Leucine, valine and histidine around Val71: a nanobody on an Acinetobacter lysozyme inhibitor domain

Val71 is the most distinctive residue of this site, a small greasy side chain in a strand where three separate loops of the binder converge. The target is the C-type lysozyme inhibitor domain-containing protein from Acinetobacter, and the binder is a nanobody. Around Val71 the strands also offer Phe52, Leu63 and Met70 as nonpolar surface, Thr65 as a polar one, and Lys54 and Arg73 as positive charges, while Asn67 and Ser68 sit in a loop. Structures and outcomes alike were computed, not measured in any experiment. Numbering runs sequentially along each chain.

Target sequence: MKYFLSLTLLVLAMTGCTSSPKTETLQDKATRNTSADTQVLKFSGPNGLLIFLKSSDNFETALMTDNSGMVYRLKQTVAGSGIRLANNNGVSIHFKRGEGVVEFVKDQPISITEVK

Starting binder sequence: QVQLQESGGGLVQAGGSLRLSCAKSGRNFEVLAMGWFRQAPGKEREFVAAINSVIDSINYADSVKGRFTILRDKGMNTAYLQMNSLEPEDTAVYYCAAHLLDPGTGDIYLFWGQGTQVTVSS

Backbone model:
């Protein structure tokens, strides 16, 4: 059984919460931030894990999705270095210079590396 | 409200085929990703296949590649899982899952269907 599928299945429930309404209306895509660009970062992890982090506001917010089709809205949080994004359900990604850590469950880190 | 409703499960002999359907009804939420998971007795729920519109990709679990095909009907908010060359190990409850965007609030929700039983006899 692949480790990733077990983790994604344990991400229960809290999807009905509070995510920021901030995104991706057609009008927002027409703003100056949309004209700046949409960026997608790709990361690989163990056991065939692929993670994509898509943002149009320089990672103030992002959609994180994986190769099982899970989708998470994340917001930048305070970090000592690099960029950290998280939600209120224990999902986070933190990266610097192409190296990082993702947690689908709080306190269960998975090492990831940016793919170019 | 949003509902996901699976259909098409049943009993089939090994080597046979089934097509599962998952229809989204209710409020007009945008589908960001839609797919299938399954759970056999005594096992954890596992990924089977998904269409991911965030990154325009389709992915399959290794155990079903080449045998299963996921399809989506753009006009009907329906996903299908064509399952060919079924094996007894494919016996499970199959769940549809979707990540849906509420266009009014921008919130993203994960919805699950109630599941449909697939039983493959040898």
């Amino acid at each position: 059984m692949k480790y990733f599928l077990s983790l994604t299945l344990l991400v229960l429930a809290m999807t009905g919460c509070t995510s920021s309404p901030k995104t991706e209306t057609l009008q927002d895509k027409a703003t100056r931030n949309t004209s700046a660009d949409t960026q997608v970062l790709k990361f690989s992890g163990p056991n065939g894990l692929l993670i994509f982090l898509k943002s149009s506001d320089n990672f103030e917010t992002a959609l994180m999705t994986d190769n099982s089709g899970m989708v998470y809205r994340l917001k930048q949080t305070v970090a000592g270095s690099g960029i950290r994004l998280a939600n209120n359900n224990g999902v986070s990604i933190h990266f610097k210079r192409g190296e990082g850590v993702v947690e689908f469950v709080k306190d269960q880190p998975i090492s990831i590396t940016e793919v170019k | 409200q949003v509902q996901l409703q699976e259909s098409g499960g049943g009993l089939v002999q090994a080597g046979g085929s089934l097509r599962l359907s998952c229809a989204k009804s209710g409020r007009n939420f945008e589908v960001l990703a839609m797919g299938w998971f399954r759970q056999a007795p005594g096992k954890e729920r596992e990924f089977v296949a998904a269409i991911n519109s965030v990154i325009d990709s389709i992915n399959y679990a290794d155990s079903v590649k080449g045998r299963f095909t996921i399809l989506r009907d753009k006009g009907m908010n329906t996903a299908y899982l064509q399952m060919n060359s079924l094996e007894p190990e494919d016996t499970a409850v199959y769940y549809c899952a979707a990540h849906l965007l509420d266009p009014g609030t921008g919130d993203i929700y994960l919805f699950w269907g109630q599941g449909t039983q697939v039983t493959v006899s040898s």

In the starting model, the binder's Leu32 (CDR1), Val54 (CDR2) and His99 (CDR3) all packed against the target's Val71. Ala33 lay on Gly69, and Ile55 sat between Phe52 and Thr65. Asn52 hydrogen-bonded to Thr65, and Asn59 to the backbone of Asn67. The framework residues Phe37 and Phe47 covered Met70 and Ser68. This design was the first baseline, and each trial was compared with the baseline of its moment.

Trial 1 placed asparagine in place of Asp102, a CDR3 residue with no steady contact to the target. Adding this mutation was predicted to make binding tighter, and the variant became the baseline. Asn102 made no steady contact either, though the modelled pose shifted. The mutation removed a negative charge, but the contacts do not explain the gain.

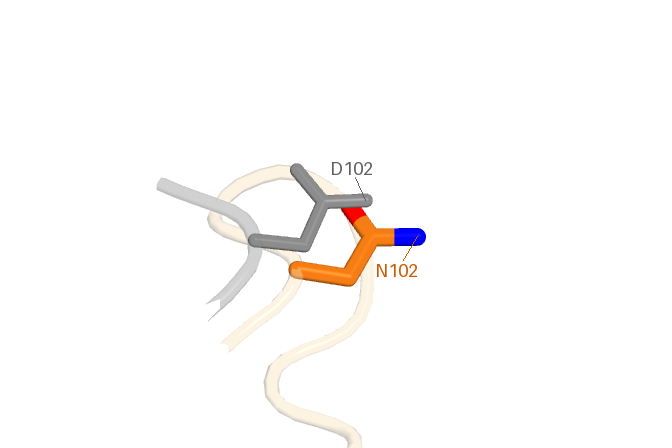
Asparagine (orange) in place of Asp102 (gray), with no target residue close enough to be drawn in blue. Dashes in these pictures mark polar contacts in a single prediction; only those that persist from model to model count as bonds in the text.

Trial 2 put leucine in place of Ile55 in CDR2, where the isoleucine packed on the target's Phe52 and Thr65. Here is how the leucine variant fared: it was predicted to bind the target far worse, and the baseline stayed. The model gave no reliable placement for the new side chain. Leucine is as greasy as isoleucine and the same size, so the difference probably lay in shape, since the two branch at different points.

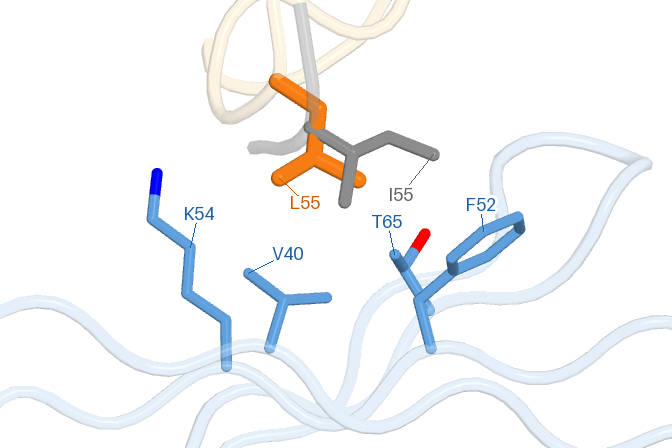
Leucine in place of Ile55, laid onto the earlier design's pose, near the target's Val40, Phe52, Lys54 and Thr65.

Trial 3 joined two mutations: isoleucine in place of Val31 in CDR1, which had no steady contact, and arginine in place of Leu110 in CDR3, which only grazed Met70. Annotation for the pair: probably a better binder, and the new baseline. Arg110 packed on Met70 and hydrogen-bonded to Tyr72, while Ile31 still touched nothing steadily. The pose shifted, Ile108 gained packing on Tyr72, and both the packing of Asn59 on Asn67 and the hydrogen bond from His99 to the backbone of Val71 were lost. Arginine's long, polar-tipped side chain may have helped, but the two mutations were not separated.

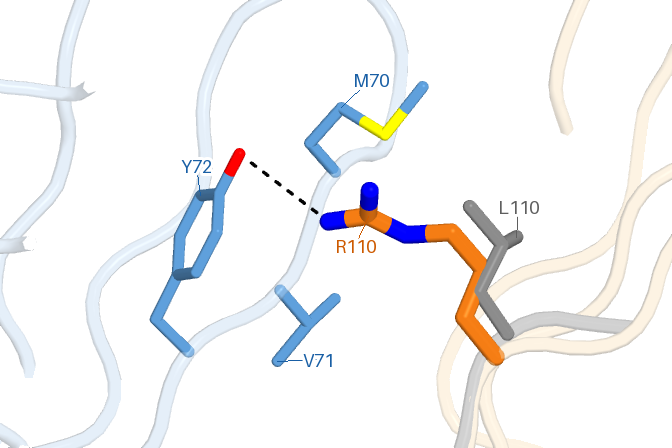
Arginine in place of Leu110, near the target's Met70, Val71 and Tyr72.

Trial 4 changed two neighbors in CDR2, with tryptophan in place of Val54 and leucine in place of Ile55. Val54 had packed on Lys54, Leu63, Thr65 and Val71 of the target and made a backbone hydrogen bond to Lys54; Ile55 packed on Phe52 and Thr65. In this variant, the interaction with the target was predicted to be greatly weakened, so the baseline stayed. Neither new residue could be placed with confidence. Tryptophan's bulk may have been too much for the space valine filled, although leucine at 55 had already done badly alone.

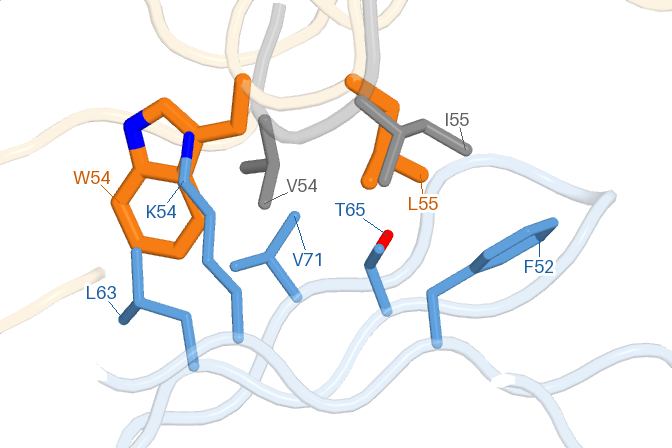
Tryptophan in place of Val54 and leucine in place of Ile55, laid onto the earlier design's pose, near the target's Phe52, Lys54, Leu63, Thr65 and Val71.

Trial 5 set phenylalanine in place of Ala33, the CDR1 residue whose small side chain packed on Gly69. Adding phenylalanine was predicted to make binding far weaker, and the baseline was kept. No trustworthy position emerged for the ring. A likely reason is size, because an aromatic ring needs much more room than a methyl group.

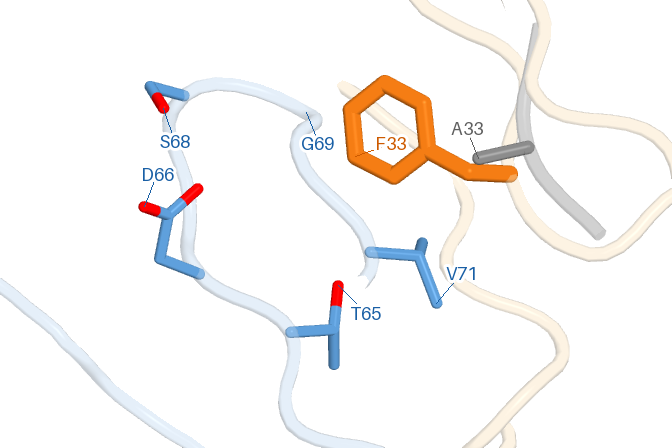
Phenylalanine in place of Ala33, near the target's Thr65, Asp66, Ser68, Gly69 and Val71.

Trial 6 tested leucine in place of Val54 on its own. The valine packed on Lys54, Leu63, Thr65 and Val71, and its backbone hydrogen-bonded to Lys54. As for the leucine variant, it was predicted to bind the target worse, though not drastically so, and it was set aside. The backbone hydrogen bond and most of the packing survived, but the packing on Lys54 did not. The pose shifted, Asn59 regained Asn67, and Ile108 lost Tyr72. Leucine's extra length was probably enough to disturb a close fit.

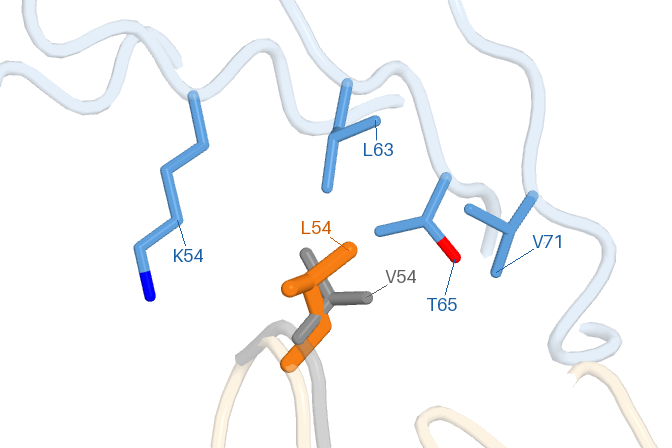
Leucine in place of Val54, near the target's Lys54, Leu63, Thr65 and Val71.

Trial 7 combined tryptophan in place of Leu32, which packed on Val71, with aspartate in place of Asn59, which lightly touched Asn67. Annotation for this double variant: probably a much worse binder, so the baseline did not change. The model was unsure where either residue belonged. Tryptophan is far larger than leucine and aspartate brings a negative charge, but the trial cannot say which mattered.

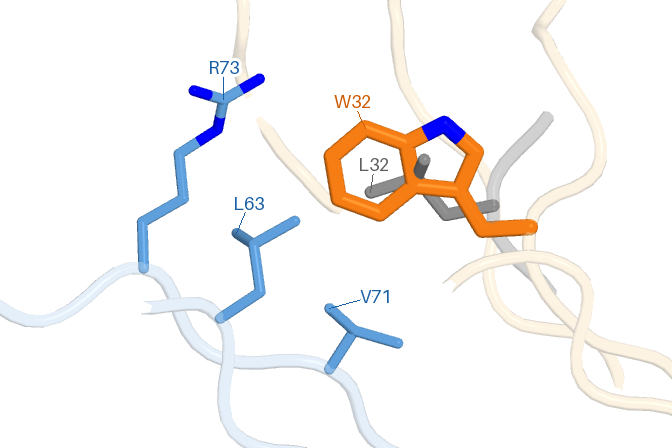
Tryptophan in place of Leu32, near the target's Leu63, Val71 and Arg73.

Trial 8 paired threonine in place of Leu32, again removing the leucine packed on Val71, with serine in place of Arg110, which packed on Met70 and hydrogen-bonded to Tyr72. In this variant, the interaction with the target was predicted to be severely weakened, and the baseline stood. Neither residue settled into a dependable position. Both replacements are short and polar, so nonpolar contact was probably lost, in shares that remain unknown.

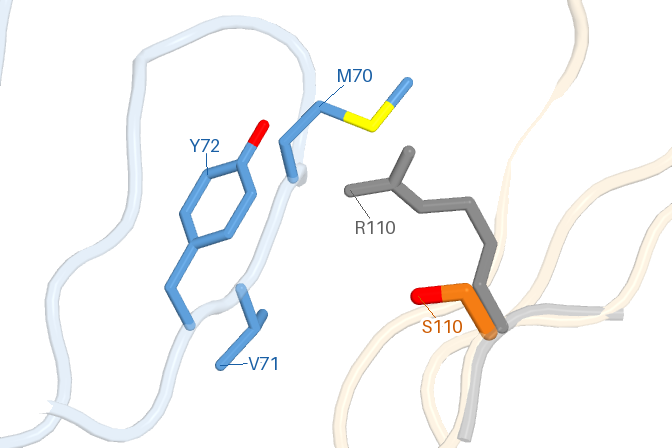
Serine in place of Arg110, laid onto the earlier design's pose, near the target's Met70, Val71 and Tyr72.

Trial 9 brought phenylalanine in place of Leu32 and proline in place of Val54, touching the packing on Val71 from two loops at once, along with the valine's backbone hydrogen bond to Lys54. Adding both was predicted to make binding much weaker, and neither was carried forward. The model offered no firm position for them. Proline has no backbone N–H and is rigid, which may have hurt at 54, but the phenylalanine could also have contributed.

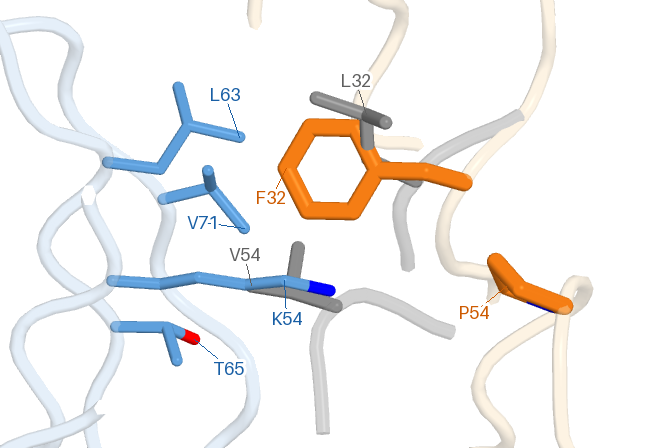
Proline in place of Val54 and phenylalanine in place of Leu32, laid onto the earlier design's pose, near the target's Lys54, Leu63, Thr65 and Val71.

Trial 10 introduced proline in place of Ile55, which packed on Phe52 and Thr65, and arginine in place of Ile108, a CDR3 residue packed on Val71, Tyr72 and Arg73. The result for this pair was that it was predicted to bind the target far worse, leaving the baseline as it was. Both new side chains lacked a credible placement. Arginine at 108 would put a positive charge near the target's own Arg73, a plausible source of repulsion, though proline at 55 may have been equally harmful.

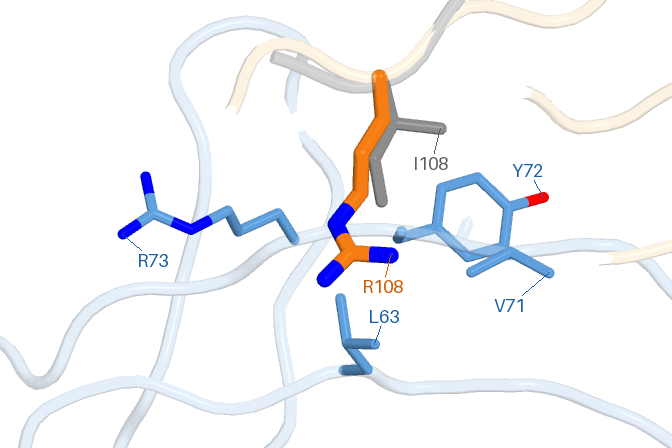
Arginine in place of Ile108, laid onto the earlier design's pose, near the target's Leu63, Val71, Tyr72 and Arg73.

Trial 11 returned to Ala33, the small residue on Gly69, with arginine in its place. Annotation for the arginine variant: probably a much worse binder, and the baseline was retained. The modelled interface could not be trusted. Like phenylalanine, arginine is much larger than alanine, and that shared feature is the simplest explanation.

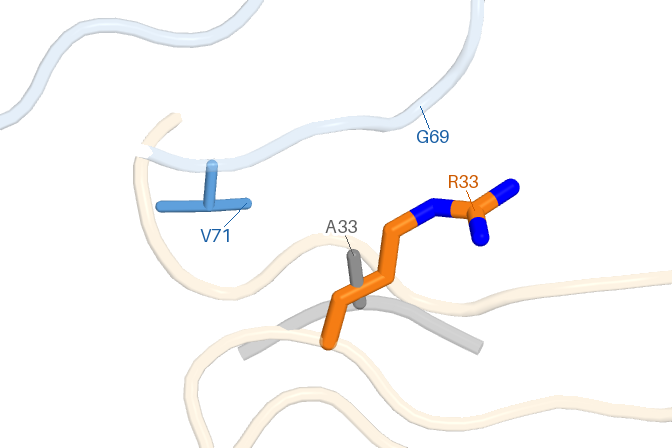
Arginine in place of Ala33, near the target's Gly69 and Val71.

Trial 12 put tyrosine in place of Leu32, which packed on Val71, and aspartate in place of Gly106, a CDR3 residue just brushing Arg73. In this variant, the interaction with the target was predicted to be greatly weakened, and the baseline remained. Yet the model showed Tyr32 packing on Leu63 and Val71, and Asp106 in a salt bridge with Lys75, in a shifted pose. These contacts do not explain the loss; a new salt bridge evidently did not guarantee a better prediction.

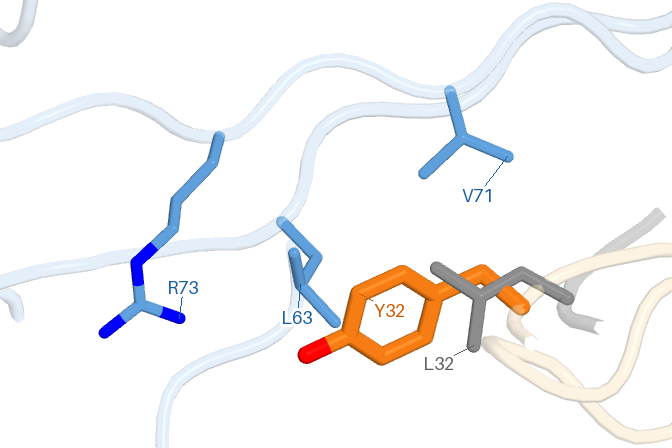
Tyrosine in place of Leu32, near the target's Leu63, Val71 and Arg73.

Trial 13 altered two CDR2 positions, with threonine in place of Ala50, which lightly touched Ser68 and Gly69, and arginine in place of Asn52, which hydrogen-bonded to Thr65. Adding the two was predicted to make binding far weaker, so the baseline held. Neither could be located with confidence. Both replacements are larger than the originals, so crowding is a reasonable guess, without singling out either one.

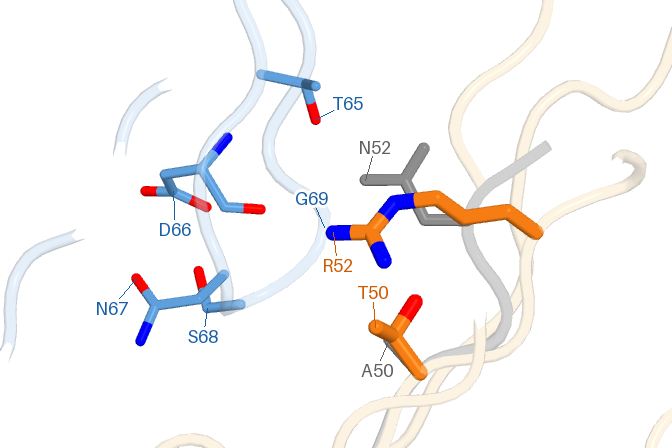
Arginine in place of Asn52 and threonine in place of Ala50, laid onto the earlier design's pose, near the target's Thr65, Asp66, Asn67, Ser68 and Gly69.

Trial 14 joined asparagine in place of Leu32, on Val71, to valine in place of Ile55, on Phe52 and Thr65. This double variant was predicted to bind the target far worse, and it was not adopted. Both new residues kept the contacts of the old ones. The pose shifted, however: Asn59 gained Asn67, and Ile108 exchanged Tyr72 and Arg73 for Leu63. Asparagine is polar where leucine was greasy, a likely but unisolated cause.

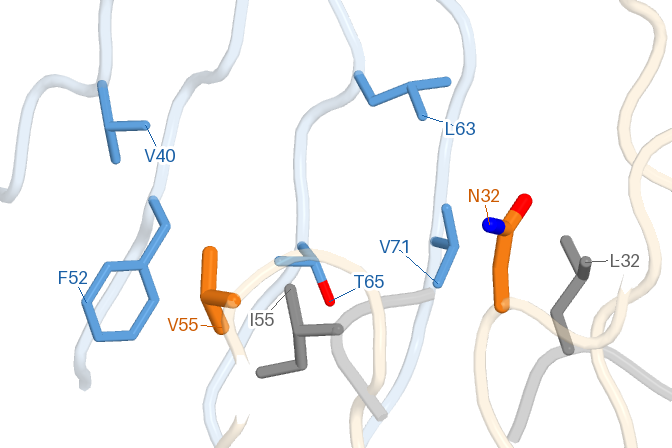
Valine in place of Ile55 and asparagine in place of Leu32, near the target's Val40, Phe52, Leu63, Thr65 and Val71.

Trial 15 used threonine twice, in place of Ile55, on Phe52 and Thr65, and in place of His99, which packed on Met70 and Val71 and hydrogen-bonded to the backbone of Gly69. Annotation for the double threonine: probably a much worse binder, with the baseline unchanged. No position was reliable for either. Threonine is more polar than isoleucine and smaller than histidine, so packing probably suffered, but the two effects cannot be divided.

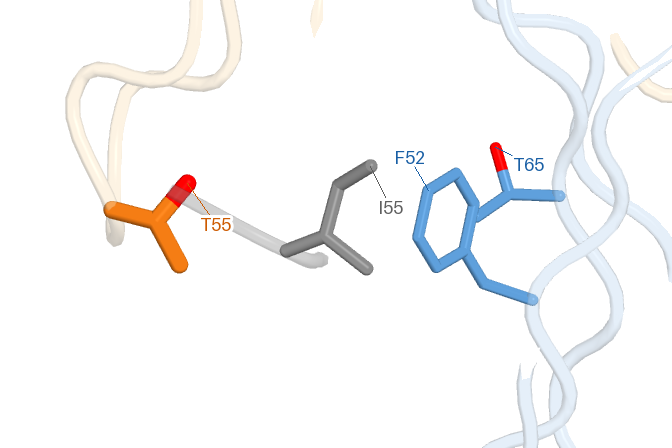
Threonine in place of Ile55, laid onto the earlier design's pose, near the target's Phe52 and Thr65.

Trial 16 set lysine in place of Gly106, which just brushed Arg73, and valine in place of Ile108, which packed on Val71, Tyr72 and Arg73. In this variant, the interaction with the target was predicted to be strengthened, and it became the baseline. Lys106 packed on Arg73 and made a backbone hydrogen bond to it. Val108 kept Val71 and Arg73 but gave up Tyr72, and the pose shifted. The fuller contact at 106 may account for the gain despite two like charges being close, though the mutations came together.

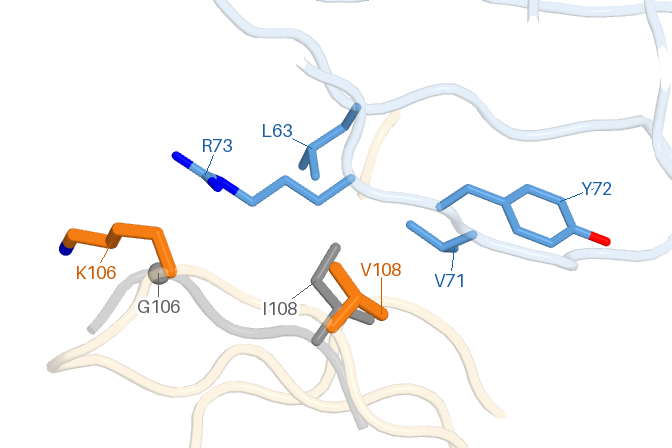
Valine in place of Ile108 and lysine in place of Gly106, with the old binder laid onto the new pose, near the target's Leu63, Val71, Tyr72 and Arg73.

Trial 17 placed proline in place of Leu32, on Val71, and alanine in place of Ile55, on Phe52 and Thr65. Adding these was predicted to make binding much weaker, and the baseline was kept. The model could not fix either residue. Both side chains are smaller than those they replaced, so lost nonpolar contact is a fair inference for the pair.

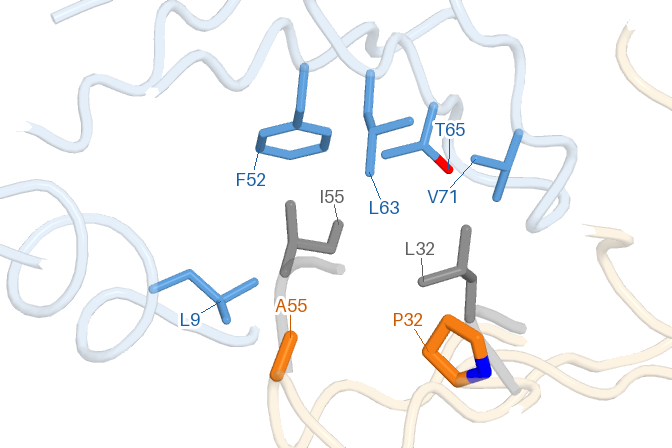
Alanine in place of Ile55 and proline in place of Leu32, laid onto the earlier design's pose, near the target's Leu9, Phe52, Leu63, Thr65 and Val71.

Trial 18 put isoleucine in place of Leu32, on Val71, and glycine in place of Ser57, a CDR2 residue without steady contact. The isoleucine and glycine variant was predicted to bind the target far worse, and it was dropped. Ile32 packed on Leu63 instead of Val71. Ala33 lost Gly69, Phe37 lost Ser68, and Val54 lost its backbone hydrogen bond to Lys54; Phe47 gained Gly69, and Ser53 made a backbone hydrogen bond to Lys54. The altered shape at 32 may have set off this rearrangement, but glycine at 57 cannot be excluded.

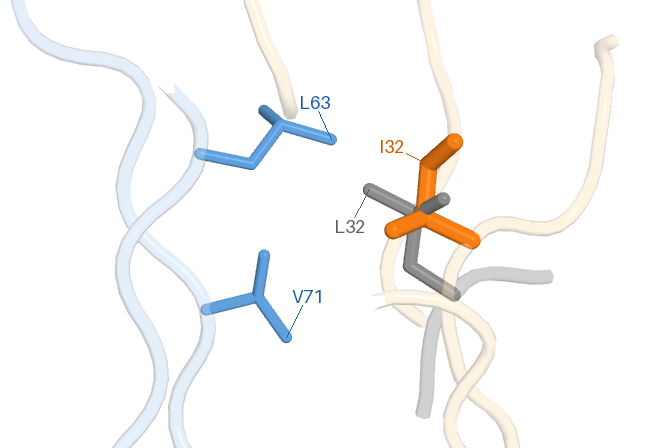
Isoleucine in place of Leu32, near the target's Leu63 and Val71.

Trial 19 combined leucine in place of Ile55, on Phe52 and Thr65, with valine in place of Lys106, which packed on Arg73 and held it by a backbone hydrogen bond. Annotation for this pair: probably a much worse binder, and the baseline stayed in place. Leu55 kept its packing and Val106 still packed on Arg73, but the backbone hydrogen bond was gone, as was a salt bridge between Asp107 and Arg73. Asn52 gained a hydrogen bond to the backbone of Asp66. Weaker hold on Arg73 probably contributed, alongside the leucine.

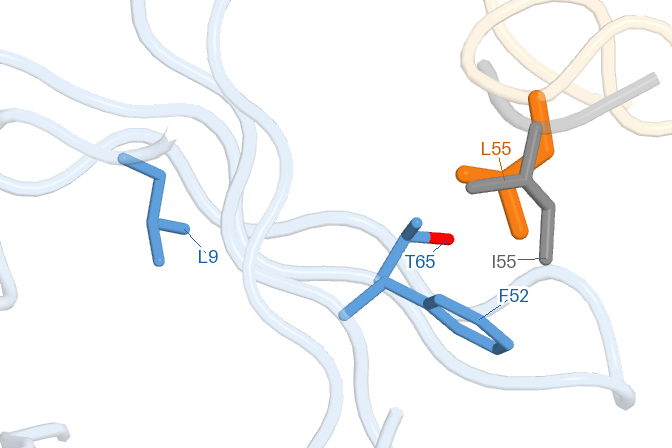
Leucine in place of Ile55, near the target's Leu9, Phe52 and Thr65.

The best design overall was the one from trial 16. It carried Ile31, Asn102, Arg110, Lys106 and Val108, and it was predicted to bind far better than the starting design.

Final binder sequence: QVQLQESGGGLVQAGGSLRLSCAKSGRNFEILAMGWFRQAPGKEREFVAAINSVIDSINYADSVKGRFTILRDKGMNTAYLQMNSLEPEDTAVYYCAAHLLNPGTKDVYRFWGQGTQVTVSS

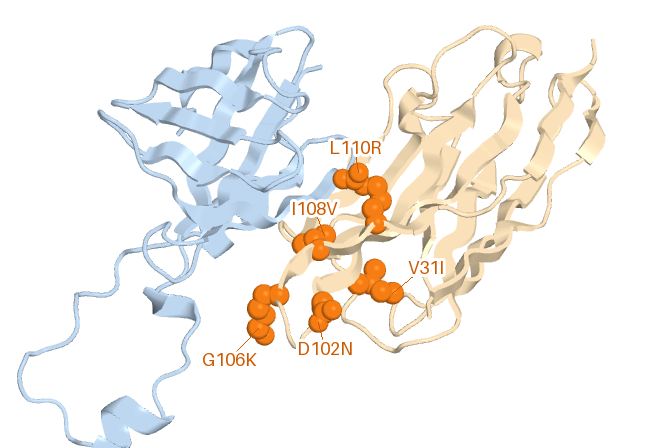
The whole final complex, with the target in pale blue, the binder in pale orange, and the side chains that differ from the start as orange spheres.

What this target wants from a binder, as far as the predictions show, is a close nonpolar fit around Val71, with polar contacts at its edges. Position 55 favored isoleucine against Phe52 and Thr65: leucine alone was far worse, and every other replacement fell in a losing pair. Position 54 favored valine, whose backbone also held Lys54; leucine alone was worse, and tryptophan and proline failed in company. Position 33 favored a small alanine on Gly69, since phenylalanine and arginine each failed alone. Leucine at 32 is also the safer choice against Val71, but with less certainty, because all seven replacements were tested beside another mutation. Asn52, Asn59 and His99 made useful-looking contacts with Thr65, Asn67 and the Met70–Val71 stretch, and each was changed only in a losing pair, so keeping them is cautious advice. In CDR3, the predictions favored arginine at 110 near Met70 and Tyr72, lysine at 106 against Arg73, and a modest nonpolar residue at 108, all with the doubt that comes from paired mutations. Asparagine at 102 helped alone, for reasons the contacts do not reveal. The things to avoid are bulk at 33 and 54, any casual swap at 55, and the assumption that a surviving contact, or even a new salt bridge, means a better binder.